Interviewer: The target is an ArsR family transcriptional regulator from Bacteroidota: MEDKQFYSPEEKQMARFAKALSHPVRIYICDLLSKQSCCYSGDLAEEVPIARSTLSQHLKELKNAGLIQGEIMPPKIKYCLNKENWALAKQLFKQLFK

The starting antibody Fv, numbered sequentially along each chain, is: VH: EVQLVESGGGLVQPGGSLRLSCAASGFRSLYYSLHWVRQAPGKGLEWVGWIIFDADAADYADSVKGRFTISADTSKNTAYLQMNSLRAEDTAVYYCARKIGPFEYWGQGTLVTVSS VL: DIQMTQSPSSLSASVGDRVTITCRASQDIGEQLAWYQQKPGKAPKLLIYSGDELYSGVPSRFSGSGSGTDFTLTISSLQPEDFATYYCQQYFSSPKTFGQGTKVEIK

The predicted pose of the binder on its target:
């Protein structure tokens, strides 16, 4: 695991964000949440034409990268953008693309 | 070479105000979140709040909302913690820390004592 | 708020011992957990991030494991400089929260 100590925390965090955003469904979810407050998983399932188990995997990818956060309110889960990480991602990618 | 330096700590009476500074030097960019974390004597670490330079974004712990304000002066690479309506339970060493993911760099802290 | 619970709150160990500290999150935080070491009068130092990633310059006797809600810091062979207080911390969401700490003392 020497390669992960070679790269800066900034590069590693950018890579996690980029991997999380590397699917049209996940981009759509993030765009939706950026324009609304929070959204329940059931309502998200109505927004995208995919199986519920596939949606859950996409939400897990976004959550594990830190771009969204979930609050478990059984039997429902409410998802919101992570405001800190969203702002950080914008700044990091702006620096990369400049 | 990378350094965070807190200043402005001291003794203040309950109900008083104090402004802390966190000067950052040696960083190549300001693209990180800057956090304030405090530690009461003999106690654990408590997150206070964060700000991102050049972004219109900050947030606070419930225990300090309405009393504390975090601001930044990008031209001076300095963040500030304005503490108003201070209480005895605000007595702590106040650290600033750079966060990109975890808290990677910490200052050495500045002591705030709230006592009559 | 996501509560972080460390166990044990303190322990006594000898140089050379294997030390294990656990941390439990009240909600799934993915892998966004860090471990810090703090000595008296000093600022915390980052040891482990992303649950299991060793920070640059940290000795390889430190390791982290876990994801979701259950996390472990392991010191494979305790050294004299490792007597300190250890904190876990989630950086998944605000408010960022720390465990209450685990004091590792000389036996």
């Amino acid at each position: 695991m020497e390669d992960k100590q070679f790269y800066s925390p900034e590069e590693k965090q950018m890579a996690r964000f980029a991997k999380a955003l590397s699917h049209p469904v996940r981009i759509y979810i993030c765009d939706l949440l950026s324009k609304q407050s929070c959204c329940y998983s059931g309502d998200l399932a109505e927004e995208v034409p995919i199986a519920r188990s596939t949606l859950s995997q996409h939400l897990k990818e976004l959550k594990n990268a830190g771009l969204i956060q979930g609050e478990i309110m059984p039997p429902k889960i409410k998802y919101c953008l992570n405001k800190e990480n969203w702002a950080l991602a914008k700044q990091l990618f702006k620096q990369l693309f400049k | 070479e990378v350094q965070l330096v807190e200043s402005g700590g001291g003794l203040v009476q309950p109900g008083g105000s104090l402004r802390l500074s966190c000067a950052a030097s040696g960083f190549r960019s300001l693209y990180y979140s800057l956090h304030w974390v405090r530690q009461a004597p003999g106690k654990g670490l408590e997150w206070v709040g964060w700000i991102i330079f050049d972004a219109d974004a900050a947030d606070y712990a419930d225990s300090v909302k309405g009393r504390f304000t975090i601001s930044a002066d990008t031209s001076k690479n300095t963040a500030y913690l304005q503490m108003n309506s201070l209480r005895a339970e605000d007595t702590a060493v106040y650290y600033c820390a750079r966060k990109i993911g975890p808290f990677e760099y910490w200052g050495q802290g500045t002591l705030v004592t709230v006592s009559s | 708020d996501i509560q972080m619970t460390q166990s044990p709150s303190s322990l006594s160990a000898s140089v050379g011992d294997r030390v294990t500290i656990t941390c439990r999150a009240s909600q799934d935080i993915g892998e966004q957990l860090a471990w810090y070491q703090q000595k008296p009068g000093k600022a915390p130092k980052l040891l482990i991030y992303s649950g299991d990633e060793l920070y640059s310059g940290v000795p390889s006797r430190f390791s982290g494991s876990g994801s979701g809600t259950d996390f472990t810091l392991t010191i494979s062979s305790l050294q004299p400089e490792d007597f300190a207080t250890y904190y876990c911390q989630q950086y998944f969401s605000s408010p960022k929260t720390f465990g209450q700490g685990t004091k590792v003392e000389i036996k």

Designer: Every structure and binding effect we discuss is a computational prediction, not a measurement.

Interviewer: How does the first mutant, heavy I100V/light E53D, fare?

Designer: It ranks worse than the start. Heavy I100, in CDR-H3, rests against the target's P9, E10 and L88, while light E53 has no stable partner. Both side chains get shorter, but the mutant cannot be placed reliably, so the cause is unclear.

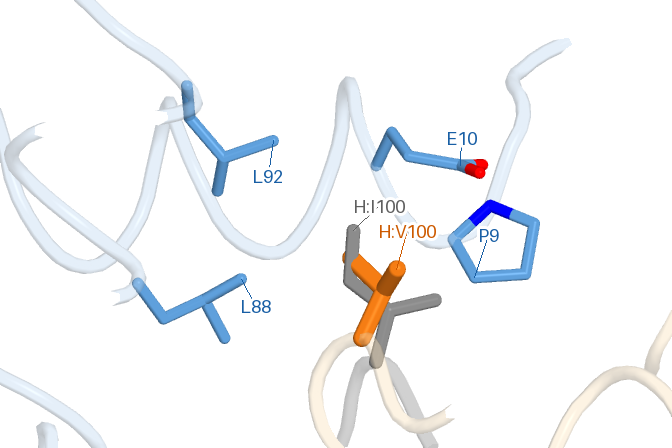
Heavy I100V, with the old side chain gray, the new one orange, and target P9, E10, L88 and L92 blue. Throughout, dashed lines are the polar contacts of just the one model drawn; some don't hold up in repeat predictions, and the text doesn't count them.

Interviewer: What about heavy S29T, in CDR-H1?

Designer: The calculation disfavors it. Serine only grazes the target's E10. Threonine keeps the hydroxyl and adds a methyl group that might crowd the loop, but without a dependable structure for the mutant, that is a guess.

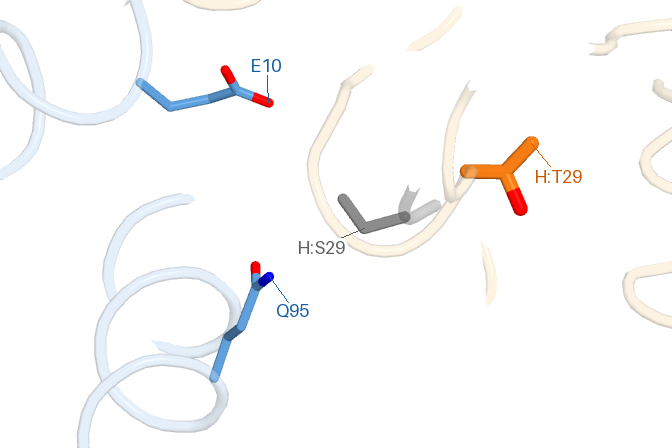
Heavy S29T, laid onto the earlier design's pose, with target E10 and Q95.

Interviewer: And heavy H35K?

Designer: A predicted loss, so the start remains the baseline. The histidine hydrogen-bonds to the target's E84, which already has salt bridges with heavy K99 and light K96. The mutant's placement is uncertain, but another long, positive side chain may be more than that site can accommodate.

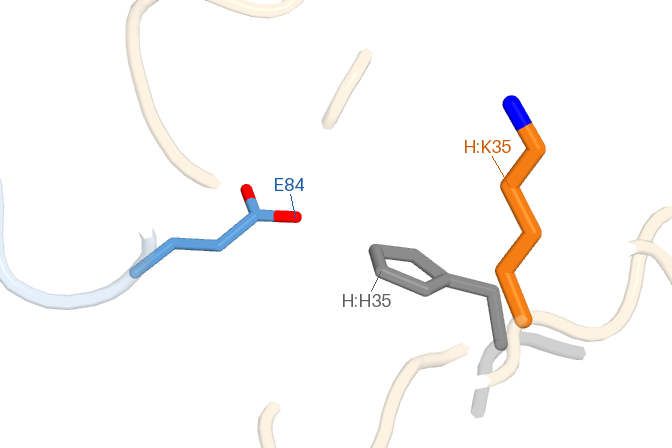
Heavy H35K with target E84.

Interviewer: What happens with heavy A55T/G101Q?

Designer: It ranks better and becomes the baseline. In CDR-H2, heavy A55 hardly reaches the target's Q91, whereas threonine packs against it. In CDR-H3, heavy G101 only brushes target Q13, whereas glutamine lies along target R16 and hydrogen-bonds to it. Both larger side chains seem to fill unused space, though their contributions cannot be separated.

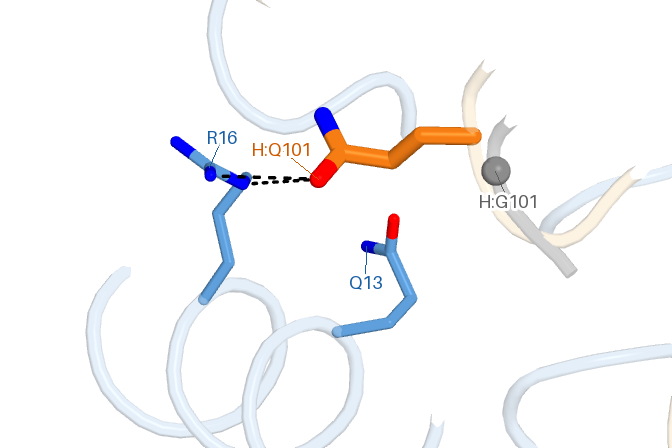
Heavy G101Q with target Q13 and R16.

Interviewer: How about light F92Y, in CDR-L3?

Designer: That is predicted to boost binding, and it is kept. Phenylalanine lies against the target's K63 and Q69, with its backbone hydrogen-bonded to target N82. Tyrosine retains the Q69 and N82 contacts and adds a hydrogen bond to the backbone of target G70. The hydroxyl is the only chemical difference, so that bond plausibly explains the gain.

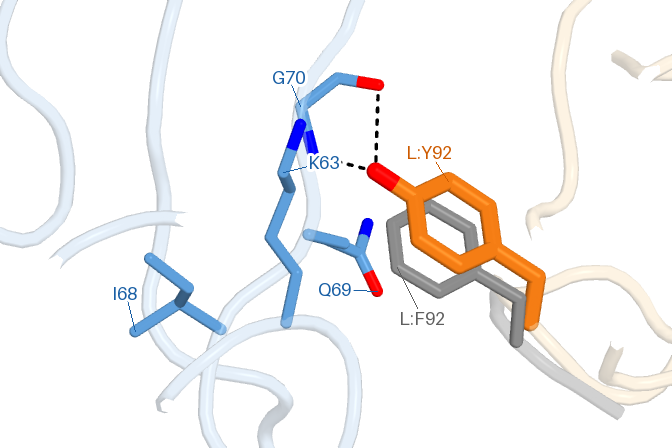
Light F92Y with target K63, I68, Q69 and G70.

Interviewer: What comes of heavy S29K/heavy Y31V/light S93Y?

Designer: It is predicted to be deleterious. In this baseline, heavy S29 hydrogen-bonds to the target's E10, and heavy Y31 leans on target Q91 and Q95, hydrogen-bonding to the latter. Neither replacement holds a contact. Light Y93 stays against target Q69 and bonds to the backbone of target G70, but light Q27 loses its own bond there. The light chain roughly trades even, so the cost probably lies in CDR-H1.

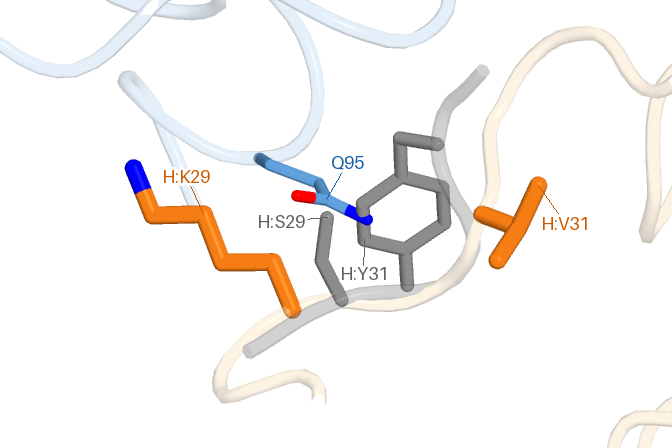
Heavy Y31V and S29K with target Q95, the old binder laid onto the new pose.

Interviewer: And light G30T, in CDR-L1?

Designer: A predicted gain, which joins the baseline. Glycine has no lasting contact, while threonine settles against the target's K63 and N64. A compact side chain appears to close a gap beside that helix, and it may also steady the loop.

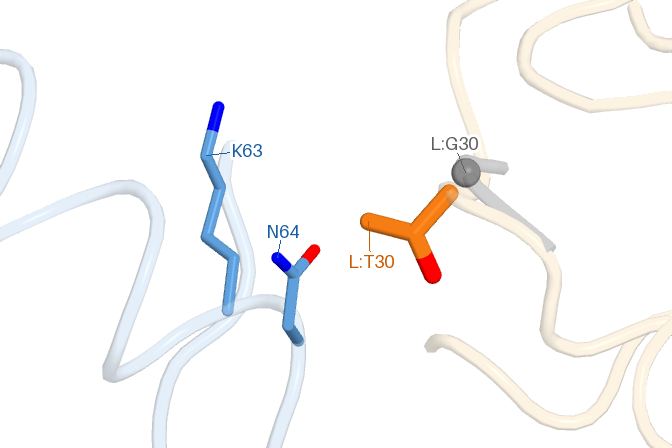
Light G30T with target K63 and N64.

Interviewer: How does heavy E104D/light E31H/light Y92D do?

Designer: The calculation favors it, and all three mutations carry forward. Light 92 gives up its ring packing and its bond to target G70 for a salt bridge with target K63, keeping its backbone bond to target N82. Heavy 104 loses a faint contact with target P9, and light 31 skims target N64 either way. Backbone hydrogen bonds appear from light D28 to target K63 and from light S94 to target Q69, while one from heavy F53 to target Q91 disappears. The charge pair is a likely contributor, but this mutant does not isolate it.

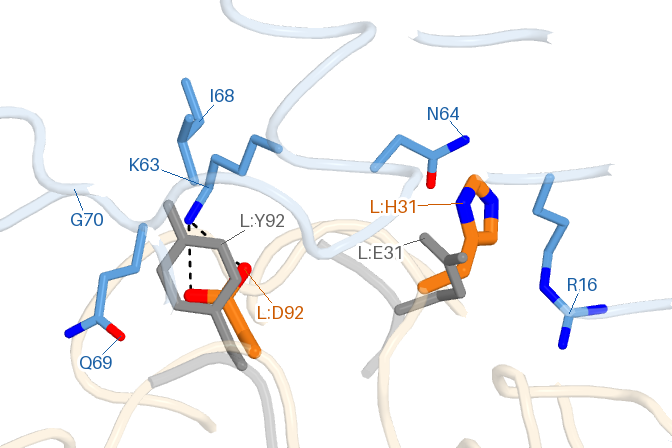
Light Y92D and E31H with target R16, K63, N64, I68, Q69 and G70.

Interviewer: What does heavy A58T do, in CDR-H2?

Designer: It is predicted to be neutral, so alanine stays. Either residue hydrogen-bonds to the target's K83 through its backbone, which may be why the side chain makes little difference.

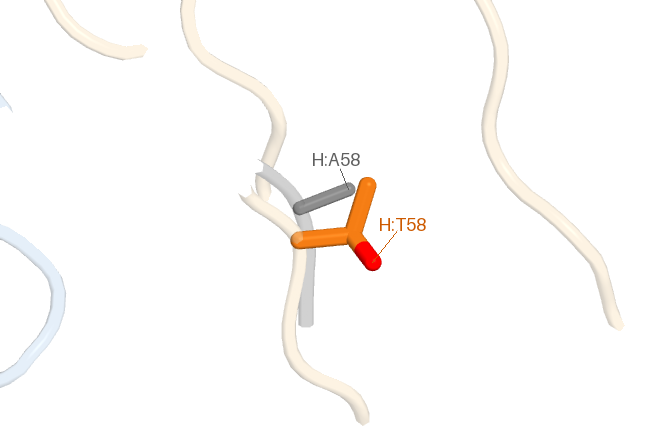
Heavy A58T, with no target residue near enough to draw.

Interviewer: And heavy Y31L/D54G?

Designer: It ranks about level with the baseline and is not kept. Leucine gives up tyrosine's hydrogen bond to the target's Q95 but spreads over Q91, L92 and Q95 on that helix. Glycine at heavy 54 loses a backbone bond to target Q91. Broader packing may offset the lost polar contacts.

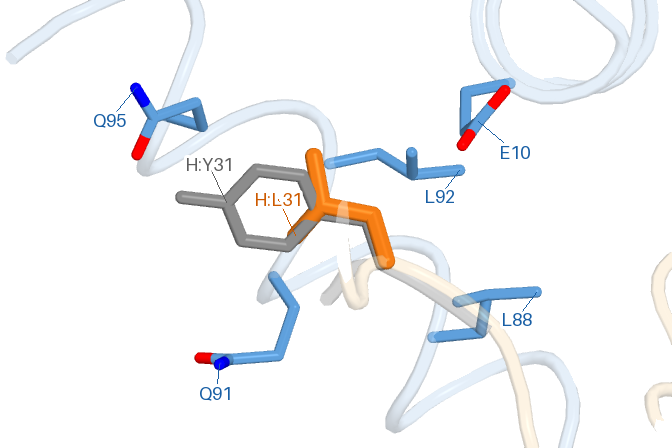
Heavy Y31L with target E10, L88, Q91, L92 and Q95.

Interviewer: What if the pair is heavy Y31L/I100V?

Designer: The prediction is again neutral, and the baseline stands. Leucine makes the same exchange, and valine reaches the target's P9, E10 and Q13 just as isoleucine now does. The smaller branched side chain seems adequate in this setting.

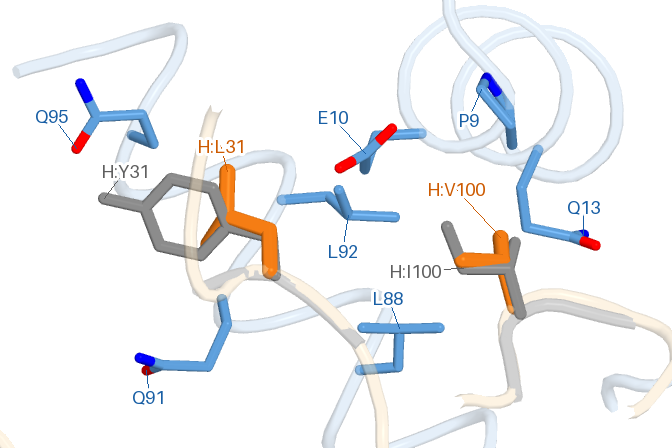
Heavy I100V and Y31L with target P9, E10, Q13, L88, Q91, L92 and Q95.

Interviewer: And heavy Y31L/I52V?

Designer: Neither a predicted gain nor a loss, so it is not adopted. Leucine behaves as before. Heavy I52, in CDR-H2, covers the target's A87 and L88, while valine reaches only A87. That reduced hydrophobic contact appears tolerable, at least alongside heavy L31.

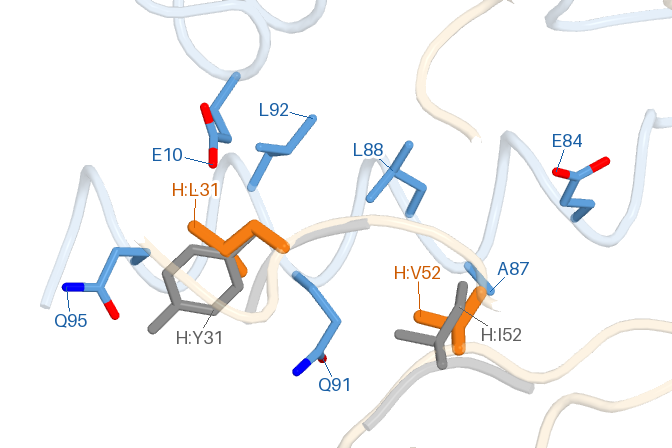
Heavy Y31L and I52V with target E10, E84, A87, L88, Q91, L92 and Q95.

Interviewer: Where does heavy F53M/heavy I100V/light D92Y land?

Designer: It ranks far worse. Heavy 53 loses its slight contact with the target's Q91, while heavy V100 keeps isoleucine's partners. Tyrosine at light 92 regains target Q69 and G70 but forfeits the salt bridge to target K63. The backbone bonds from light D28 and S94 also go, as does heavy Q101's packing against target R16. Tyrosine improves on phenylalanine at light 92, but aspartate seems to support a wider network.

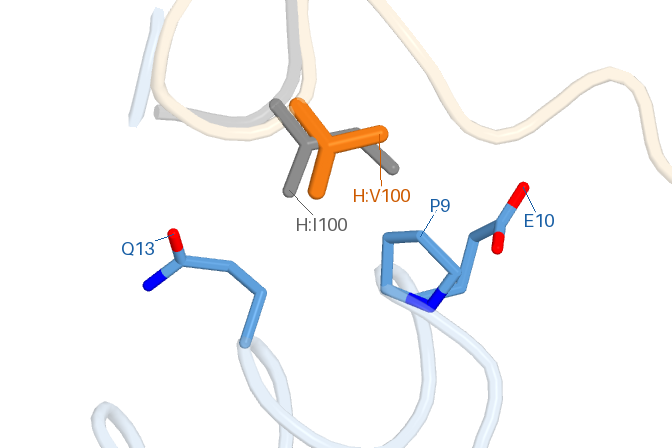
Heavy I100V with target P9, E10 and Q13.

Interviewer: What about heavy R28S/heavy S33P/light D28Y?

Designer: It is predicted to diminish binding. Heavy 28 has no settled contact either way, and light Y28 adds packing against the target's K63. Proline at heavy 33 touches target E84 and L88 but lacks serine's hydroxyl for bonding to E84. Nearby, heavy L30, Y31 and Y32 pick up contacts, but heavy S29 and I100 let go of target E10, and heavy Y31 loses its bond to target Q95. Proline may be reshaping CDR-H1 at the expense of useful hydrogen bonds.

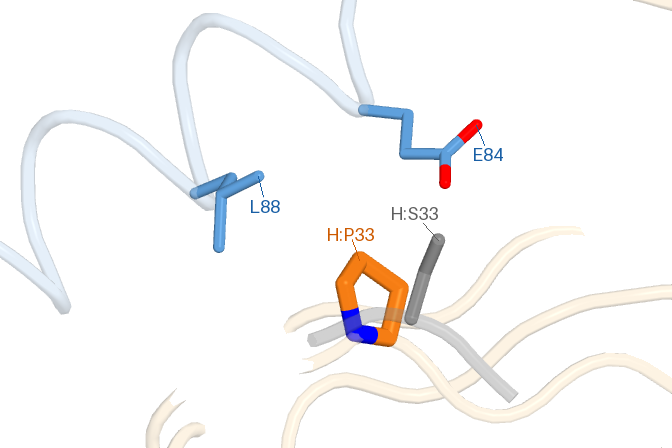
Heavy S33P with target E84 and L88.

Interviewer: How does heavy F27Q/R28K/Y31H compare?

Designer: It is disfavored by the calculation, and the contacts do not explain why. Histidine packs against the target's Q91, L92 and Q95, hydrogen-bonding to Q91 instead of Q95, and heavy F53 gains a backbone bond to Q91. Heavy 27 and 28 have no steady target partners before or after. Possibly heavy F27 supports the loop from within.

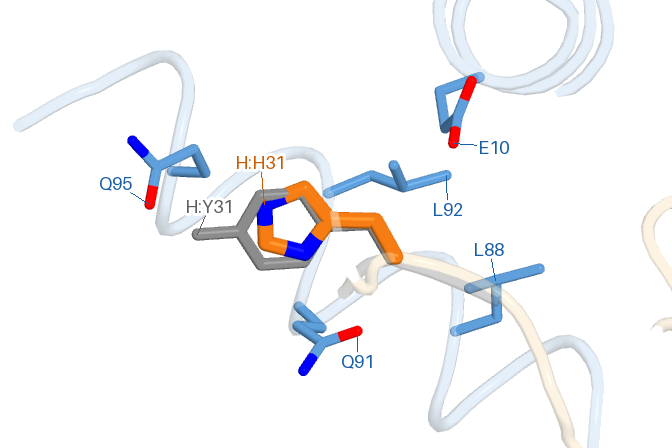
Heavy Y31H with target E10, L88, Q91, L92 and Q95.

Interviewer: And heavy Q101H/light S56A/light D92T?

Designer: A predicted loss. Histidine still lies against the target's R16, but without glutamine's hydrogen bond. Threonine keeps the backbone bond to target N82 but has no charge to pair with target K63. Light 56 merely shifts a glancing contact from target D3 to Q5. Heavy I100 gains a backbone bond to target Q13, while light S94 loses its own to target Q69. The missing side-chain interactions with R16 and K63 are the likeliest causes.

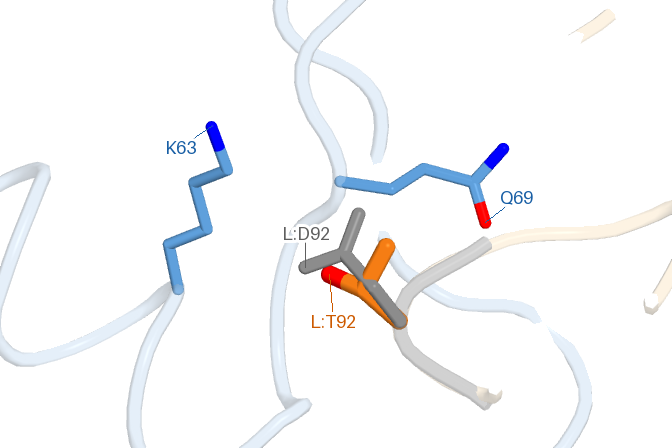
Light D92T with target K63 and Q69.

Interviewer: What happens with heavy F53M/I100V?

Designer: It ranks worse. Valine still meets the target's P9, E10 and Q13, and methionine loses phenylalanine's marginal contact with target Q91. Since heavy Y31L/I100V is neutral, suspicion falls on heavy F53M, perhaps through loop shape. Adding light D92Y to this pair gives the far worse mutant we discussed, which supports the value of that aspartate.

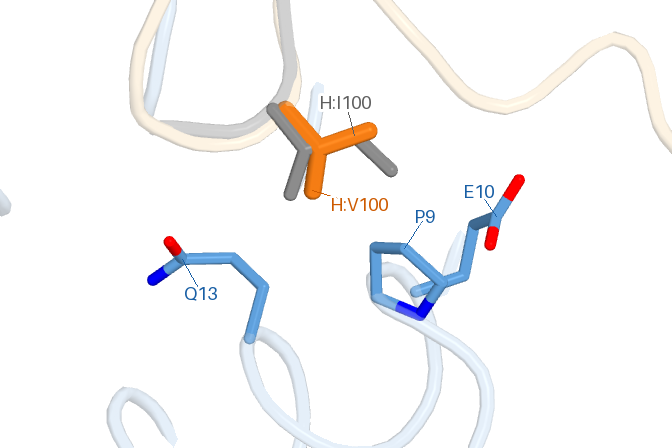
Heavy I100V with target P9, E10 and Q13.

Interviewer: Which design is best overall?

Designer: The one carrying heavy A55T/G101Q/E104D and light G30T/E31H/F92D. It ranks far better than the start, and its interface is predicted with confidence: VH: EVQLVESGGGLVQPGGSLRLSCAASGFRSLYYSLHWVRQAPGKGLEWVGWIIFDTDAADYADSVKGRFTISADTSKNTAYLQMNSLRAEDTAVYYCARKIQPFDYWGQGTLVTVSS VL: DIQMTQSPSSLSASVGDRVTITCRASQDITHQLAWYQQKPGKAPKLLIYSGDELYSGVPSRFSGSGSGTDFTLTISSLQPEDFATYYCQQYDSSPKTFGQGTKVEIK

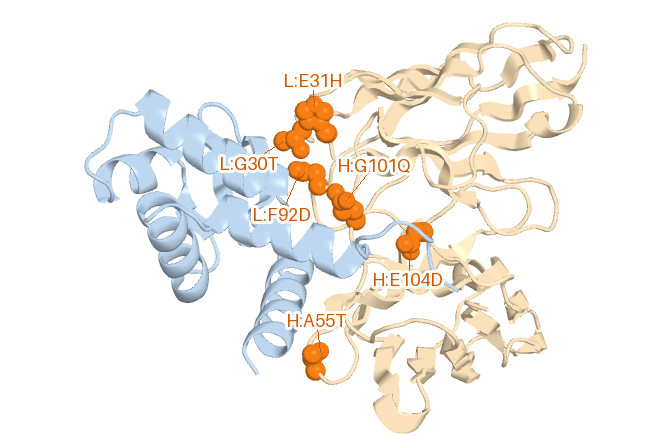
The final complex, with the target pale blue, the binder pale orange, and side chains that differ from the start as orange spheres.

Interviewer: So what does this target want from a binder?

Designer: The predictions favor surrounding the target's E84 with hydrogen bonds from heavy S33 and H35, positive charge from heavy K99 and light K96, and the ring of heavy W50. Target E10 similarly pairs with heavy R98 and S29. Around target K63, they favor an acidic side chain at light 92 and a compact threonine at light 30. Target R16 suits a glutamine at heavy 101, which both packs and hydrogen-bonds, and target Q91 accommodates a threonine at heavy 55.

The packing positions look more forgiving: tyrosine or leucine serves at heavy 31, and alongside that leucine, valine can replace isoleucine at heavy 52 or 100. The predictions argue against lysine at heavy 35, threonine at heavy 29, and combinations that strip polar contacts from target E10, R16, K63 or E84. They also suggest caution with heavy F27 and F53, since mutants replacing them rank worse even though those rings have little or no contact with the target.